The surface that this antibody Fv covers on its target, a DUF1488 domain-containing protein from Burkholderia, has two main parts: a helix displaying nonpolar side chains beside an arginine, and a neighbouring pair of strands joined by a short polar turn. All structures and effects described here come from computation, not from experiment.

Target sequence: MTNSFGWTYLRRDSDLVFHHQIGSKTFQVQVTHECLGDVFGSDGTREGDEKALSTNMSQIARIATAKALAGAESPLLVTNSDF

Starting Fv: VH: QVQLVQSGAEVKKPGASVKVSCKASGYNLLDDFMNWVRQAPRQGLEWMGMIFPFFSITRYAQKFKDRVTMTRDTSTSTVYMELSSLRSEDTAVYYCARRNIVLPGEEMEMYWGQGTLVTVSS VL: DIVMTQTPLSLSVTPGQPASISCRSSESLVDDFGSQGLYWYLHKPGQPPQLLIYLASTRASGVPDRFSGSGSGTDFTLKISRVEAEDVGVYYCMQAFNFINTFGGGTKVEIK

Residues are numbered sequentially along each chain, not by an antibody scheme. Each mutant is built on and compared with the baseline, the best design so far.

## Mutant 1: heavy-chain Phe54

Against the target, heavy-chain p.Phe54His makes for an essentially unchanged predicted binder. In CDR-H2, histidine rests against target Arg62 just as phenylalanine does, suggesting that either flat ring suits the arginine. The baseline keeps Phe54.

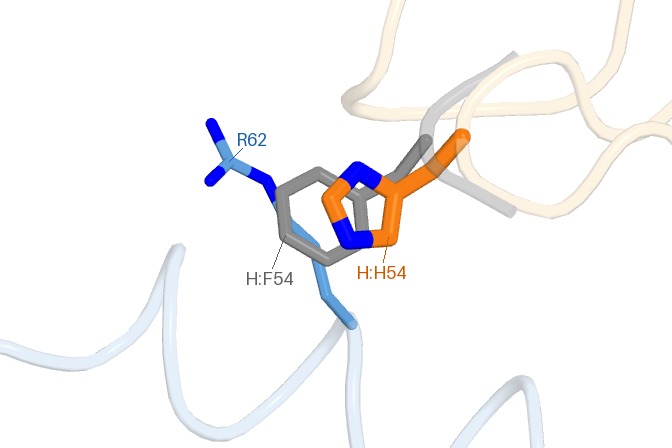
Heavy-chain p.Phe54His beside target Arg62, with the old side chain gray, the new one orange and the target blue. These views use one predicted model apiece and draw its polar contacts as dashes; only those that persist from model to model count as bonds in the text.

## Mutant 2: light-chain Phe33

Introduce light-chain p.Phe33Thr and what you get is a decline in predicted binding. The CDR-L1 phenylalanine spans target His19, Thr26 and Ser74, whereas threonine reaches only Thr26, and light-chain Asp31 also loses a hydrogen bond to that residue. Threonine is probably too small to cover these strands, and Phe33 stays.

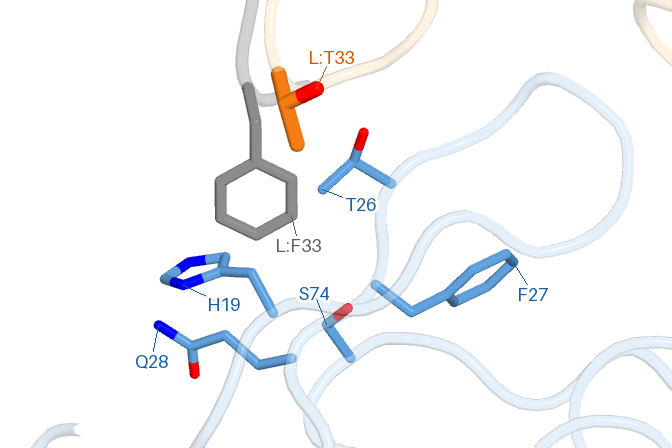
Light-chain p.Phe33Thr with target His19, Thr26 and Ser74.

## Mutant 3: heavy-chain Leu30

What heavy-chain p.Leu30Asp does to modelled binding is leave it about as is. Both side chains only graze target Arg62 from CDR-H1, so the new negative charge forms no salt bridge. The baseline stands.

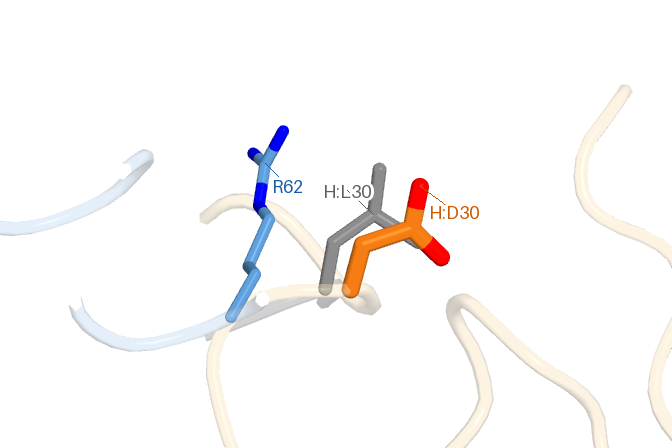
Heavy-chain p.Leu30Asp near target Arg62.

## Mutant 4: heavy-chain Phe54 and light-chain Gly37

According to the structural model, heavy-chain p.Phe54Tyr/light-chain p.Gly37Glu greatly decreases binding. In the baseline, Phe54 lies against target Arg62 and Gly37 brushes target Ser24. The mutant cannot be placed reliably on the target, so its contacts are unknown and neither mutation can be singled out. Both are dropped.

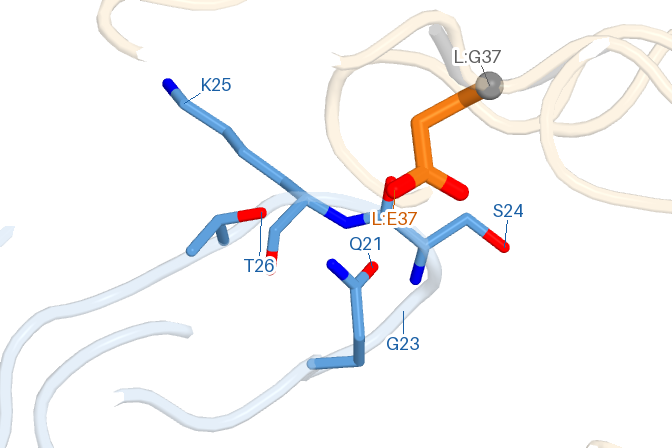
Light-chain p.Gly37Glu laid onto the baseline's pose, near target Ser24, Lys25 and Thr26.

## Mutant 5: light-chain Gly37

Light-chain p.Gly37Tyr makes for a far worse predicted binder. Tyrosine gains contacts with target Ser24 and Lys25 and hydrogen-bonds to the Thr26 backbone, while light-chain Asp31 loses its packing against Thr26. These contacts hardly explain so large a drop; perhaps CDR-L1 needs glycine's small size or backbone freedom. Gly37 stays.

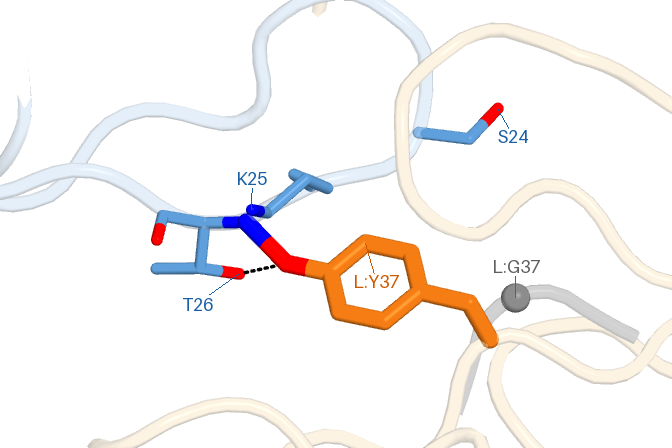
Light-chain p.Gly37Tyr with target Ser24, Lys25 and Thr26.

## Mutant 6: heavy-chain Phe54 and light-chain Asp31

Introduce heavy-chain p.Phe54Tyr/light-chain p.Asp31Asn and computed binding declines. Tyrosine still meets target Arg62, but asparagine gives up both of aspartate's hydrogen bonds to target Thr26. Heavy-chain Arg99 gains hydrogen bonds to the target backbone at Gln21 and Gly23, apparently without compensating. Either mutation could be responsible, and neither is kept.

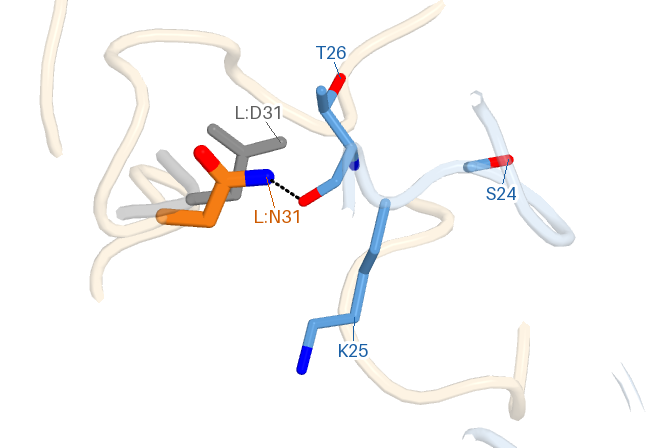
Light-chain p.Asp31Asn with target Ser24, Lys25 and Thr26.

## Mutant 7: heavy-chain Phe33

Heavy-chain p.Phe33Ile leaves predicted binding much as it is. The CDR-H1 ring touches target Ile22, Thr65 and Leu69, while isoleucine only skims Thr65. Neighbours may make up the difference, as heavy-chain Met50 now reaches target Leu69 and heavy-chain Phe52 reaches target Ala66. The baseline is unchanged.

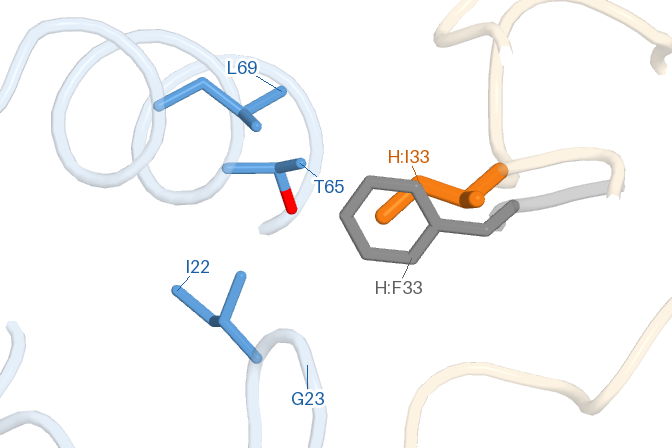
Heavy-chain p.Phe33Ile with target Ile22, Thr65 and Leu69.

## Mutant 8: heavy-chain Phe55

According to the model, heavy-chain p.Phe55Arg increases binding to the target. Phenylalanine sits against target Ala66, whereas arginine makes only glancing contact with Ile63, Ala66 and Asp82. The gain may reflect a positive charge near that aspartate, or the new packing of heavy-chain Phe54 against target Ile63. Arg55 joins the baseline.

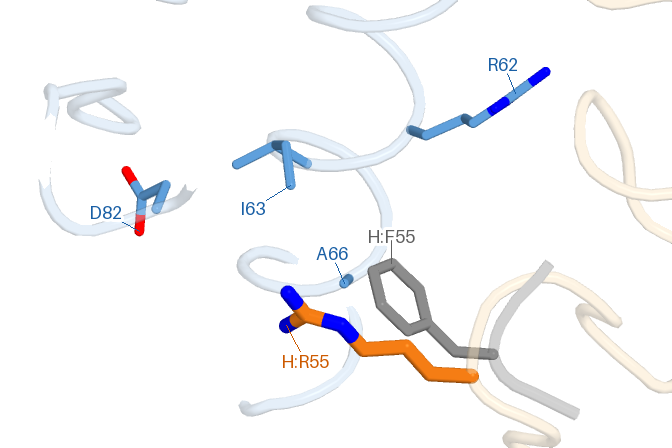
Heavy-chain p.Phe55Arg with target Ile63, Ala66 and Asp82.

## Mutant 9: heavy-chain Ile57

Against the target, heavy-chain p.Ile57Leu makes for a binder predicted to be about the same. Both isomers cover target Ala66 and Leu69, so this nonpolar patch seems indifferent to where the side chain branches. Ile57 stays.

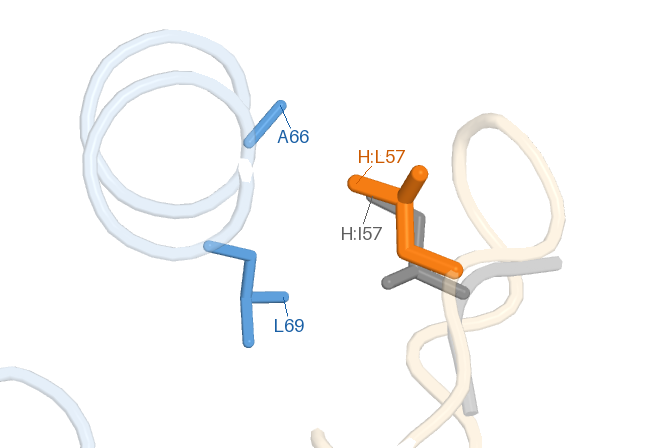
Heavy-chain p.Ile57Leu with target Ala66 and Leu69.

## Mutant 10: light-chain Leu55

Introduce light-chain p.Leu55Thr and you get no real shift in expected binding. The CDR-L2 leucine leans on target Gln21, while threonine finds no lasting partner. That contact appears dispensable, though a new hydrogen bond from heavy-chain Arg99 to the Gln21 backbone may offset its loss. The baseline keeps Leu55.

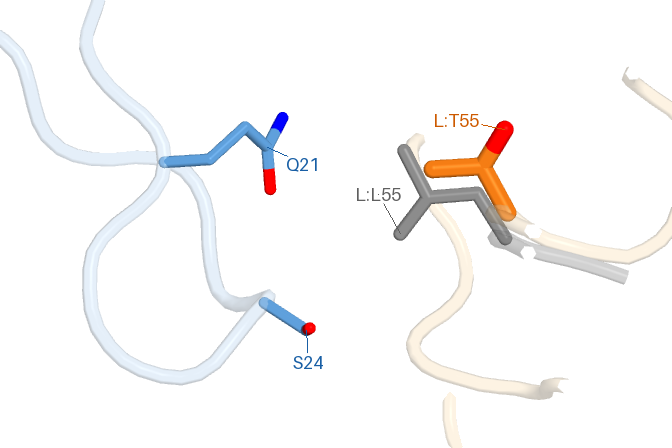
Light-chain p.Leu55Thr with target Gln21 and Ser24.

## Mutant 11: heavy-chain Val102

What heavy-chain p.Val102Pro does to predicted binding is strengthen it. Valine scarcely reaches target His20, but with proline the backbone here hydrogen-bonds to that residue. Proline restricts backbone rotation and may hold CDR-H3 in a shape suited to the bond. Pro102 is carried forward.

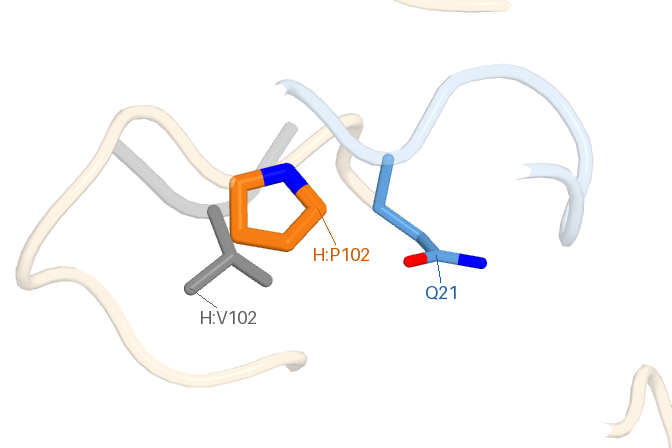
Heavy-chain p.Val102Pro near target Gln21.

## Mutant 12: light-chain Asp31

In the structural model, light-chain p.Asp31Leu leaves binding largely unaffected. Aspartate contacts target Lys25 and hydrogen-bonds to Thr26; leucine instead settles against target Ser24. Light-chain Ala96 gains a backbone hydrogen bond to Ser24, while other contacts, including light-chain Ser35's bond to target Gln21, disappear. The Thr26 bonds thus look replaceable, which cautions against blaming mutant 6 on their loss alone. Asp31 stays.

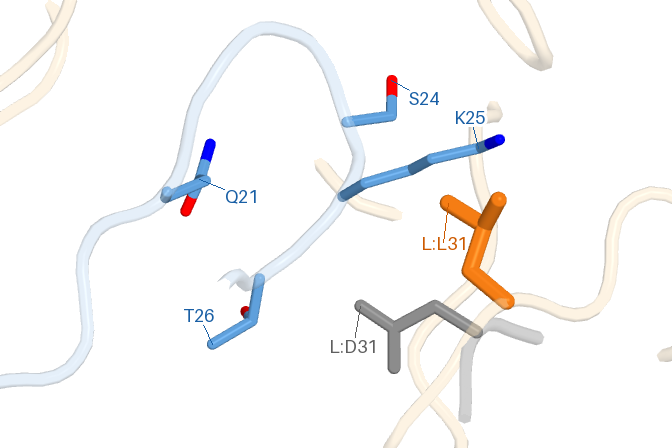
Light-chain p.Asp31Leu with target Ser24, Lys25 and Thr26.

## Mutant 13: heavy-chain Arg99 and light-chain Phe33

Heavy-chain p.Arg99Glu/light-chain p.Phe33Tyr makes for a better predicted binder. The charge reversal trades a faint contact with target Ser24 for one with Gly23, and tyrosine keeps a ring on target His19 and Thr26 while releasing Gln28. Elsewhere, heavy-chain Met50 and Ile101 gain packing against target Leu69 and Thr65, respectively, and target Ser24 loses a hydrogen bond with light-chain Tyr39 but gains one, through its backbone, with light-chain Ser35. The benefit may lie in this wider adjustment, and neither mutation can be credited alone. Both enter the baseline.

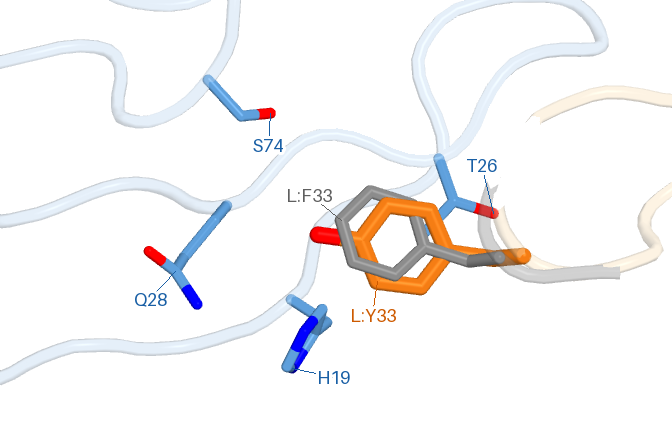
Light-chain p.Phe33Tyr with target His19, Thr26 and Gln28.

## Mutant 14: heavy-chain Phe33

Introduce heavy-chain p.Phe33Gln and what you get is a decline in modelled binding. Phenylalanine covers target Thr65 and Leu69, but glutamine holds no stable contact. Since isoleucine is tolerated in an earlier baseline, nonpolar character probably matters more here than the ring. Phe33 stays.

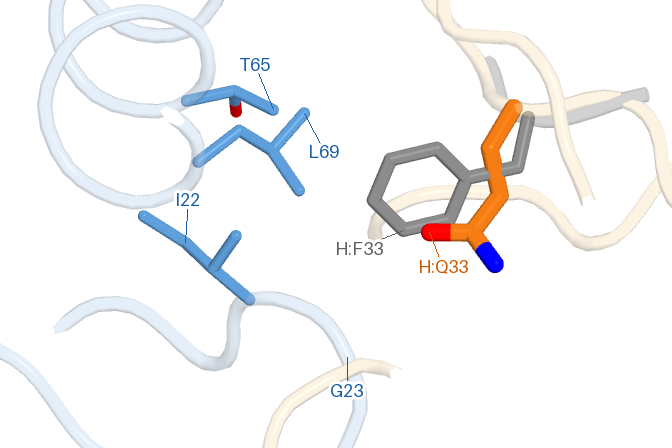
Heavy-chain p.Phe33Gln with target Thr65 and Leu69.

## Mutant 15: heavy-chain Phe54

What heavy-chain p.Phe54Ile does to computed binding is weaken it. The ring by now spans target Arg62, Ile63 and Ala66; isoleucine retains only Arg62, and heavy-chain Leu30 loses its contact with that arginine. Taken with the histidine result, this suggests that a flat ring fits better than a branched chain. The baseline stands.

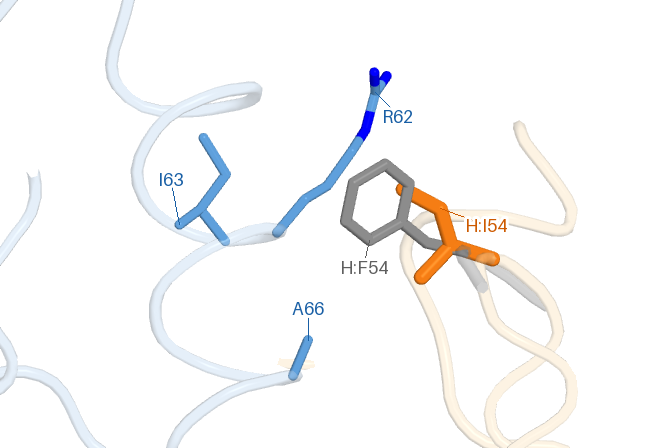
Heavy-chain p.Phe54Ile with target Arg62, Ile63 and Ala66.

## Mutant 16: heavy-chain Phe54 and light-chain Asn98

According to the model, heavy-chain p.Phe54Thr/light-chain p.Asn98Tyr decreases binding. Threonine, like isoleucine, keeps target Arg62 but loses Ile63 and Ala66, while in CDR-L3 tyrosine forfeits asparagine's hydrogen bond to target Lys25. Either loss could contribute, and neither mutation is kept.

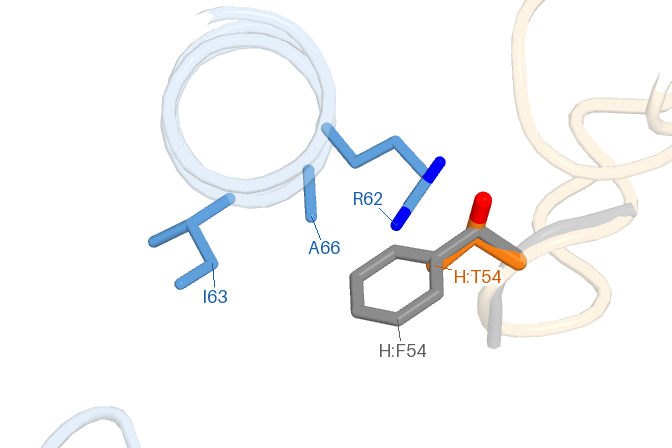
Heavy-chain p.Phe54Thr with target Arg62, Ile63 and Ala66.

## The resulting design

The best design overall carries heavy-chain p.Phe55Arg/p.Arg99Glu/p.Val102Pro and light-chain p.Phe33Tyr. It is predicted to bind far better than the starting Fv, and its interface is modelled with confidence.

Its sequence: VH: QVQLVQSGAEVKKPGASVKVSCKASGYNLLDDFMNWVRQAPRQGLEWMGMIFPFRSITRYAQKFKDRVTMTRDTSTSTVYMELSSLRSEDTAVYYCARENIPLPGEEMEMYWGQGTLVTVSS VL: DIVMTQTPLSLSVTPGQPASISCRSSESLVDDYGSQGLYWYLHKPGQPPQLLIYLASTRASGVPDRFSGSGSGTDFTLKISRVEAEDVGVYYCMQAFNFINTFGGGTKVEIK

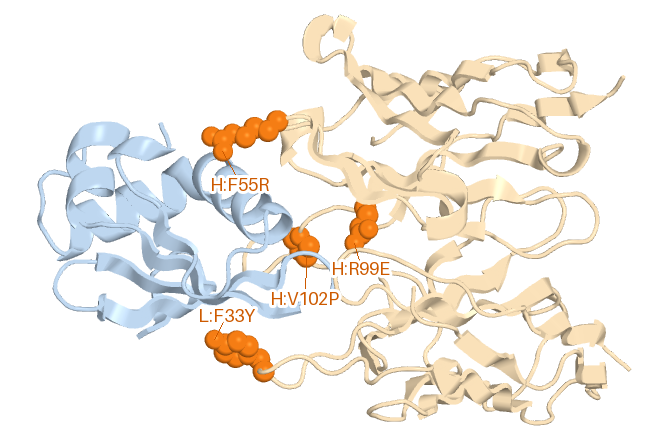
The whole final complex, with the target pale blue, the binder pale orange and side chains that differ from the start as orange spheres.

Along the target helix, the predictions favor a largely nonpolar heavy-chain surface: a hydrophobic residue at 33, together with Met50, Phe52, Ile57 and Ile101, over target Thr65, Ala66 and Leu69. Target Arg62 takes a flat ring at heavy-chain 54 and a salt bridge from heavy-chain Asp31. The heavy chain also fares better with arginine at 55 and proline at 102, while its Glu99 is supported only in combination with light-chain Tyr33.

Over the strands and turn, they favor an aromatic residue at light-chain 33, against target His19 and Thr26, and glycine at light-chain 37. Light-chain Asp31, Ser35 and Asn98 supply hydrogen bonds, though leucine can stand in at 31, and light-chain Phe99, never varied, bridges strands and helix. The choices to avoid are a bulky residue at light-chain 37, a small one at light-chain 33, a polar one at heavy-chain 33, and a branched side chain in place of the ring at heavy-chain 54.